Nanobody variants against bacterial dihydrofolate reductase

The target was a bacterial dihydrofolate reductase, the enzyme that reduces dihydrofolate to tetrahydrofolate. The site spanned helices and neighboring loops, where hydrophobic side chains lay alongside charged residues and accessible backbone groups.

Target sequence: MKISLIVAMSSNHTIGLGGQMPWHLSADLKRFKQITMGYPIIMGRLTFESIMRPLPGRTNIIVSRNPAYKAEGCIVVDSVETAVSRACQLADEAFVIGGAALYESTLPFADTLYITRINQVFDGDTFFPNFDCKNWAEVEREDVLDDAAVSFTYRFLKLQKTLR

Starting nanobody (VHH) sequence: QVQLVESGGGLVQAGGSLRLSCAASGFTVSLSPMAWYRQAPGKQRELVAAIYGLGEIDYADFVKGRFTISRGNAKNTVYLQMNSLSVEDTAVYYCATKDSRARGVLFDYWGQGTQVTVSS

All structures and effects on binding came from computation, not from measurement. Residues were numbered sequentially along each chain, without an antibody numbering scheme. Each round made a mutation in the working design, the best binder so far, and the variant was compared with that design.

Round 1 tested K98R in CDR3, where the lysine rested against target M52. The mutation was predicted to diminish binding sharply and was dropped. No reliable bound arrangement emerged, so the arginine's contacts could not be assigned. Arginine kept the positive charge, which suggested that charge alone was insufficient and that its broader end group fitted poorly.

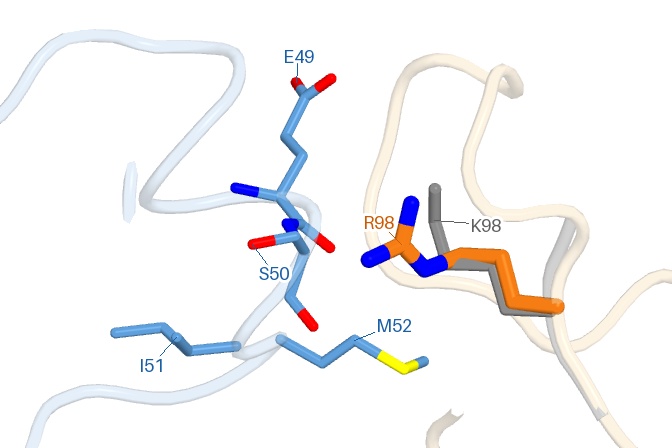
K98R laid onto the earlier design's pose near target E49, S50, I51 and M52, with the old side chain in gray, the new one in orange and target residues in blue. In every panel, a dashed line is a polar contact in that particular model; a bond that most other predictions lack is treated as absent in the text.

In round 2, S30I replaced a CDR1 serine that lay against target H24 and hydrogen-bonded to it through the binder backbone. Predicted binding diminished, and serine stayed. The isoleucine contacted target P22 and W23 instead of H24, so its branched, hydrophobic side chain may have favored a less suitable placement along this loop.

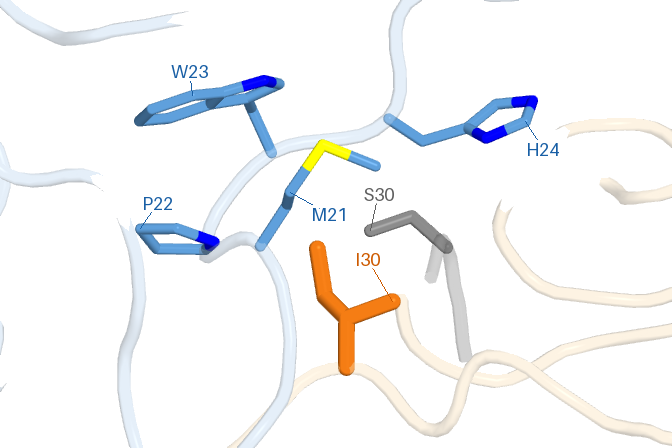
S30I with target M21, P22, W23 and H24, the old binder laid onto the new pose.

Round 3 introduced D58E in CDR2, where the aspartate packed against target R53 and formed a salt bridge with it. This was predicted to boost binding, and E58 entered the working design. The glutamate kept the salt bridge without the packing contact. Its extra methylene group probably let the carboxylate meet the arginine at a more comfortable distance or angle.

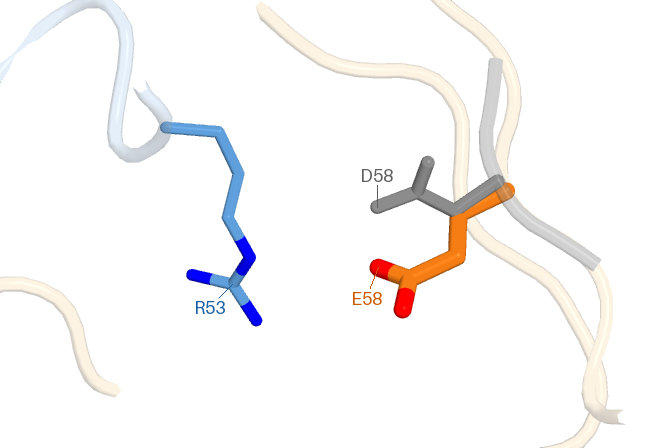
D58E beside target R53.

Round 4 made S100L in CDR3. The serine hydrogen-bonded to the backbone of target G18 and lay against G19 and Q20 in the same loop. Binding was predicted to remain about the same, so serine was retained. Leucine lost the hydrogen bond but contacted target S50 as well as G19 and Q20, and the added packing may have offset the loss.

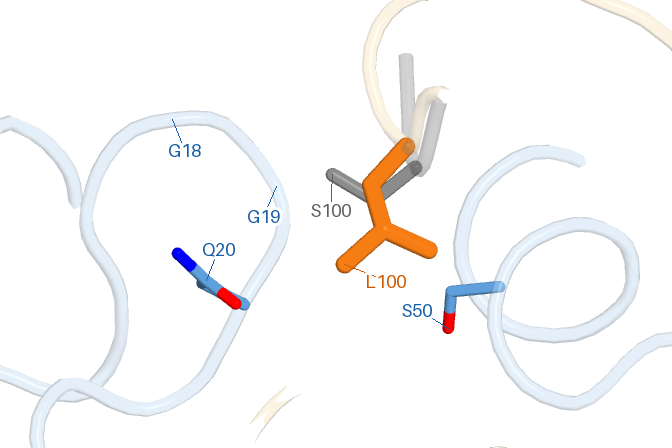
S100L with target G18, G19, Q20 and S50.

In round 5, S100T replaced the same serine, with its contacts to target G18, G19 and Q20. The mutation was predicted to diminish binding and was not kept. Threonine hydrogen-bonded to the backbones of target G18 and G19 and still packed against Q20, though no longer against G19. Unlike serine and leucine, it branches right beside the backbone, which may have cost more in fit than the new bond returned.

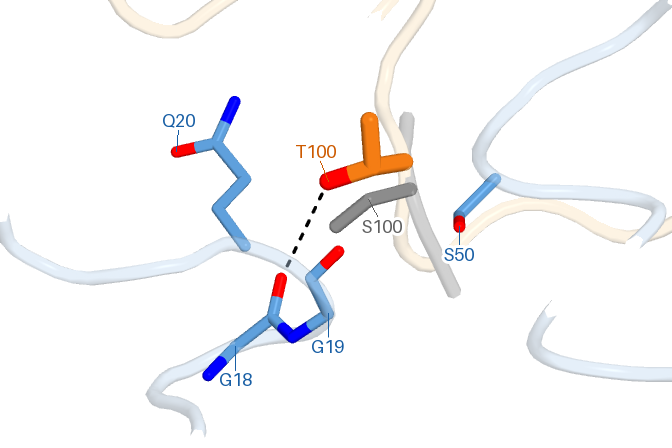
S100T with target G18, G19, Q20 and S50.

Round 6 tested L106T at a CDR3 leucine that only grazed target M52. The change was predicted to boost binding, and the working design became D58E/L106T. Threonine made equally marginal contact with that methionine, so direct contacts did not explain the gain.

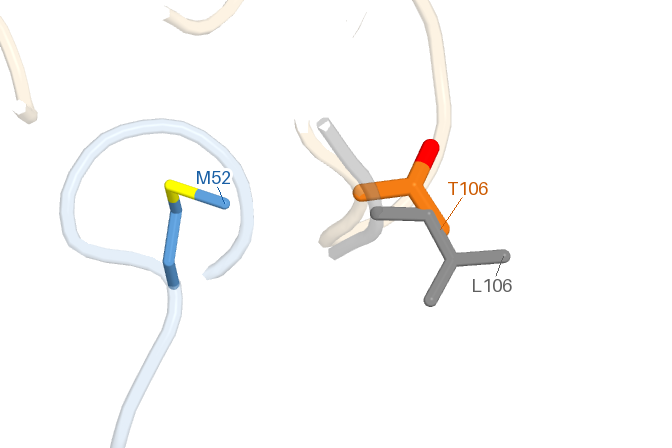
L106T near target M52.

Round 7 returned to CDR1 with S30L. In the model of the current working design, the serine simply rested against target H24. Leucine was predicted to diminish binding and was set aside. It kept the histidine contact, and binder L54 gained one with target F32, leaving no evident cause for the decline. Together with S30I, the result suggested that bulky aliphatic side chains suited this position poorly.

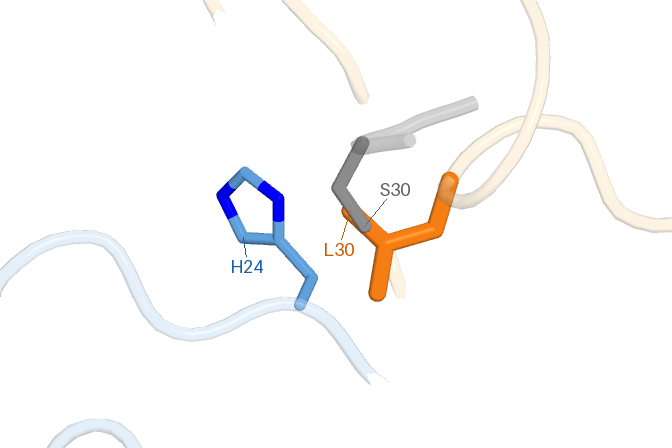
S30L beside target H24.

In round 8, G53V added a side chain to a CDR2 glycine that had only a glancing contact with target L29. A large boost in binding was predicted, and the working design became G53V/D58E/L106T. The valine packed against target I51, while neighboring binder L54 gained contact with target F32. Valine probably filled a gap beside a hydrophobic surface. The F32 contact was unlikely to be the whole explanation, since it had also appeared with S30L.

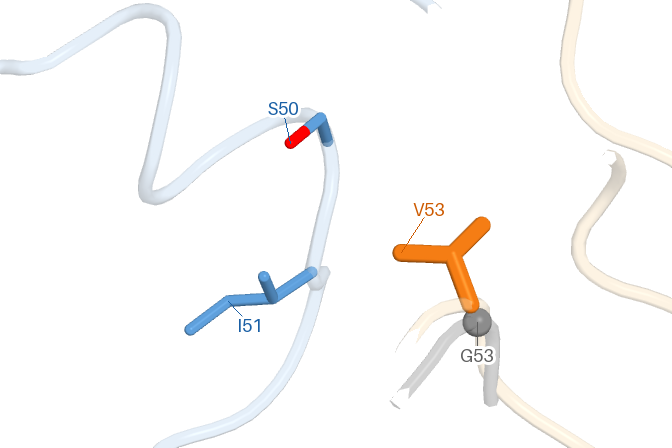
G53V with target S50 and I51.

Round 9 made G55Y at another CDR2 glycine that just brushed target L29. The tyrosine was predicted to diminish binding, and glycine remained. The new side chain lay against target H24 and L29, so added contact was not enough. The loop may have needed the backbone freedom or small size of glycine here.

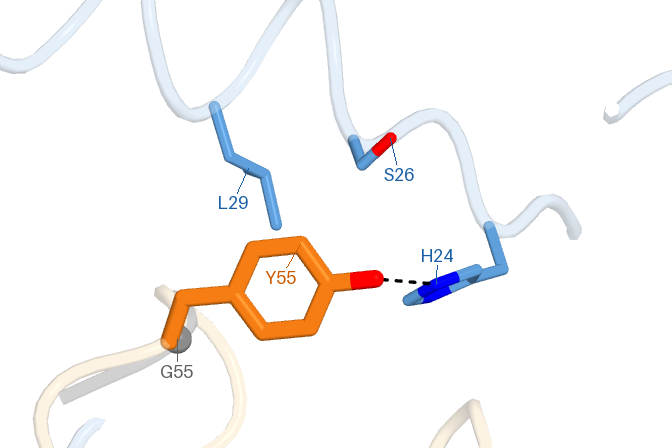
G55Y with target H24, S26 and L29.

Round 10 introduced A102Y in CDR3, where the alanine scarcely reached target E49. Predicted binding diminished, and the mutation was discarded. Tyrosine found no consistent partner on the target, and binder S100 lost its packing against target Q20. The ring may have disturbed the loop while contributing nothing in return.

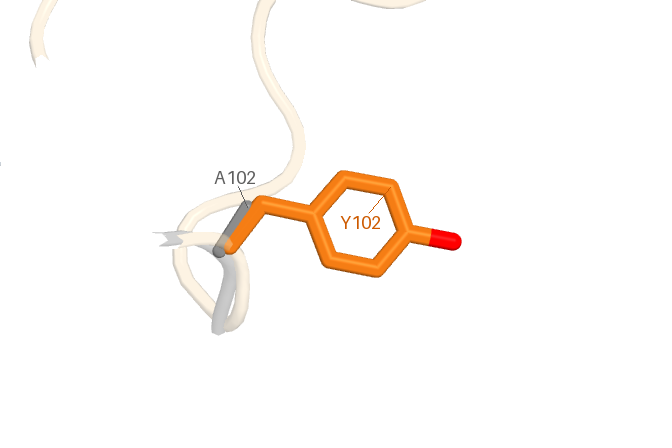
A102Y, with no target residue close enough to be drawn.

In round 11, K98I replaced the lysine lying against target M52. This was predicted to diminish binding greatly, so lysine was kept. As with arginine, the binder could not be placed reliably on the target. Neither a charged nor a hydrophobic substitute had served, suggesting a need for lysine's combination of a slender, flexible chain and a charged tip.

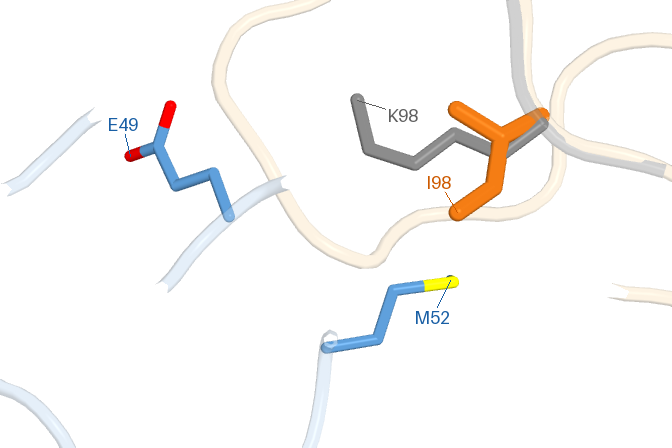
K98I laid onto the earlier design's pose, with target E49 and M52.

Round 12 tested S30Y, at a stage when the serine had both its packing contact and its backbone hydrogen bond with target H24. Little change in binding was predicted, and the working design stood. Tyrosine lay against the histidine without the hydrogen bond. Contact between the rings may have compensated, and size alone could not account for the leucine and isoleucine results.

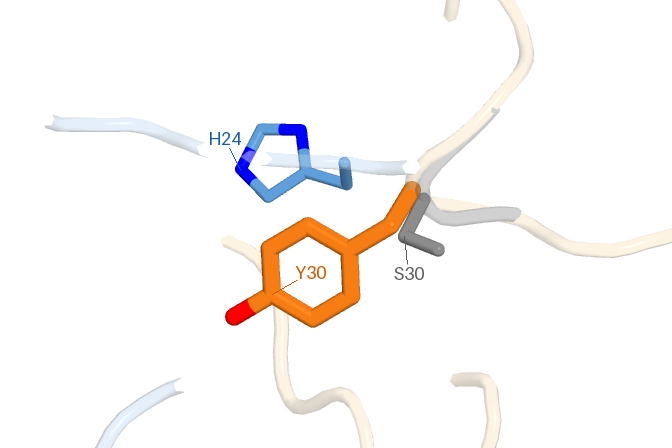
S30Y beside target H24.

In round 13, S30A removed the hydroxyl from the same serine next to target H24. Predicted binding was essentially unchanged, and serine again stayed. Alanine also kept the packing without the backbone hydrogen bond. Neither that bond nor the hydroxyl therefore seemed essential.

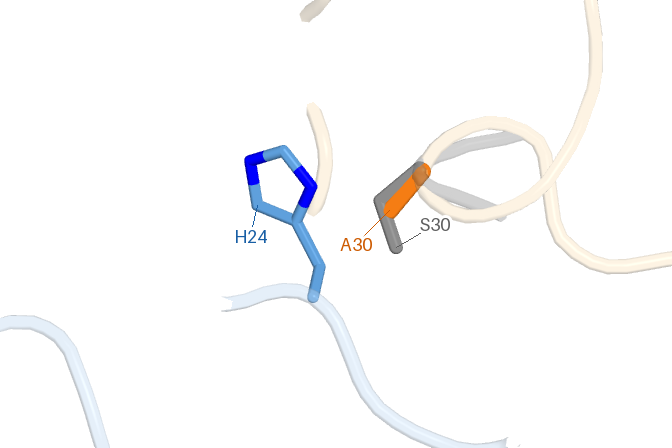
S30A beside target H24.

Round 14 made V53I, enlarging the CDR2 valine that sat against target I51. The variant was predicted to bind about equally well, and valine was retained. Isoleucine kept that contact and also reached target S50. Either branched hydrophobic residue apparently covered the useful surface, with little to gain from an extra carbon.

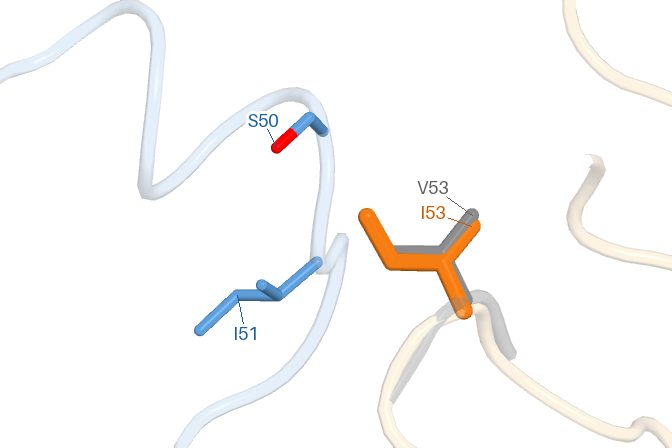
V53I with target S50 and I51.

Round 15 reversed a CDR3 charge with R103E. The arginine packed against target R45, bringing like charges close together. The reversal was predicted to diminish binding severely and was rejected. The binder shifted on the target, and the glutamate contacted target K33 instead of pairing with R45. Arginines can stack through their flat end groups, and the original packing may have outweighed the repulsion.

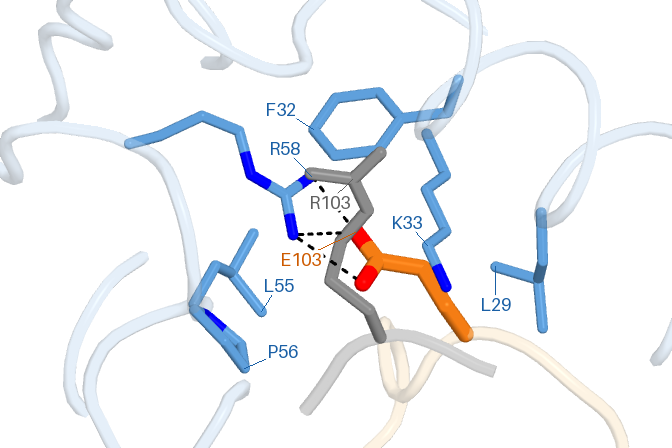
R103E with target L29, F32, K33, L55, P56 and R58, the old binder laid onto the new pose.

In round 16, G104Y replaced a CDR3 glycine whose backbone hydrogen-bonded to target E49. Binding was predicted to diminish steeply, so glycine stayed. Tyrosine lost the bond and hardly met the glutamate. Binder K98 gained a hydrogen bond to the backbone of target E49, but binder R103 lost its packing against target R45. A bulky residue probably kept this part of the loop from approaching closely.

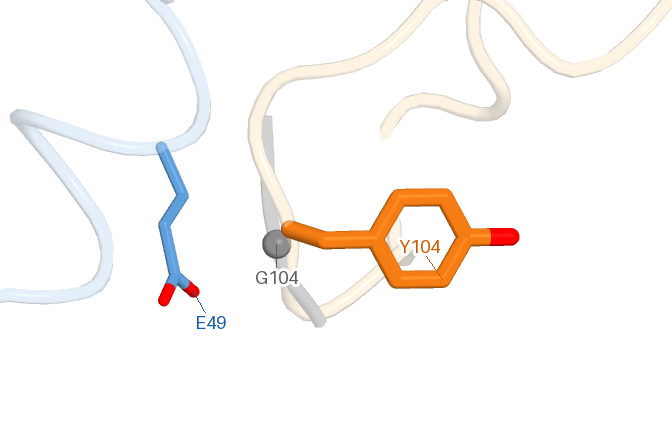
G104Y near target E49.

Round 17 tested T106F, where the threonine lay at the edge of contact with target M52. No appreciable change in binding was predicted, and threonine was kept. Phenylalanine likewise only skimmed the methionine. Because a large hydrophobic residue matched threonine, the earlier gain over leucine could not simply be attributed to smaller size or greater polarity.

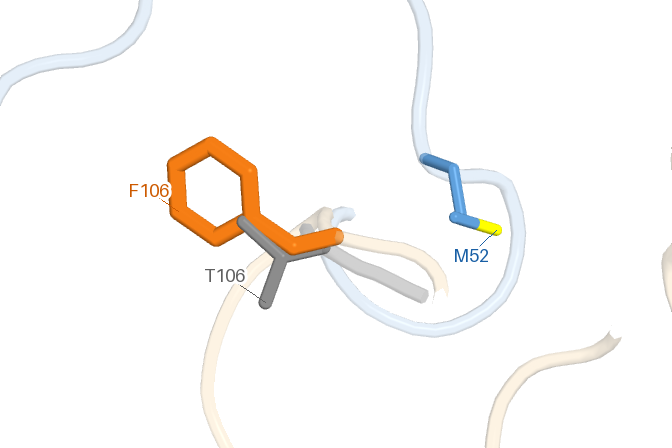
T106F near target M52.

Round 18 introduced R101H in CDR3. The arginine rested against target G18, although its salt bridge to target D125 in the starting design was no longer present. Histidine was predicted to diminish binding substantially and was not adopted. It made only faint contact with G18, and the binder shifted. Binder L31 lost its packing against target P22, while target R53 lost its hydrogen bond with binder Y52 and its salt bridge with binder E58. The long arginine may thus have helped position the whole interface.

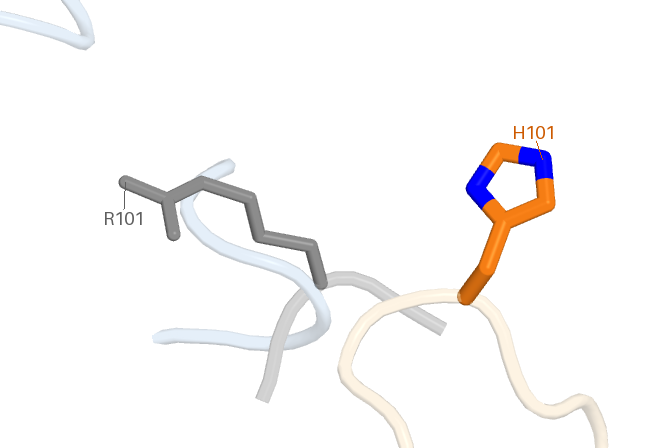
R101H, the old binder laid onto the new pose, with no target residue close enough to be drawn.

The best design overall was G53V/D58E/L106T. Together these mutations were predicted to boost binding greatly over the start, and the interface was modelled with confidence.

Final nanobody sequence: QVQLVESGGGLVQAGGSLRLSCAASGFTVSLSPMAWYRQAPGKQRELVAAIYVLGEIEYADFVKGRFTISRGNAKNTVYLQMNSLSVEDTAVYYCATKDSRARGVTFDYWGQGTQVTVSS

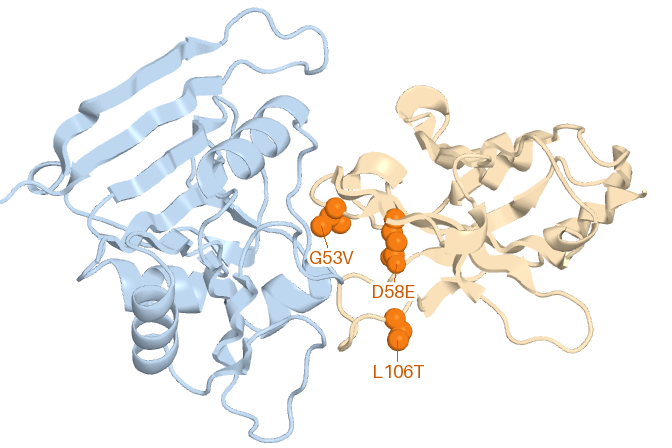
The whole final complex, with the target in pale blue, the binder in pale orange and the side chains of G53V/D58E/L106T as orange spheres.

Overall, the predictions favored a binder that covered the target's hydrophobic residues and made polar contacts around them. In CDR2, this meant valine or isoleucine at position 53 against target I51, beside binder L54 on target F32, I51 and L55. Binder P33, Y52, K98, V105 and F107 gathered around target M52, although of these only K98 was varied. Acidic binder residues paired with target arginines, E56 with R58 and E58 with R53, and glutamate was preferred to aspartate at binder position 58.

In CDR3, the predictions strongly favored keeping lysine at 98, arginine at 101 against target G18, arginine at 103 against target R45 despite the like charge, and glycine at 104 for its backbone bond to target E49. There was more latitude at binder positions 30 (serine, alanine or tyrosine), 100 (serine or leucine) and 106 (threonine or phenylalanine). The predictions argued against leucine or isoleucine at binder position 30, threonine at 100, leucine at 106, and tyrosine in place of the small residues at 55, 102 and 104.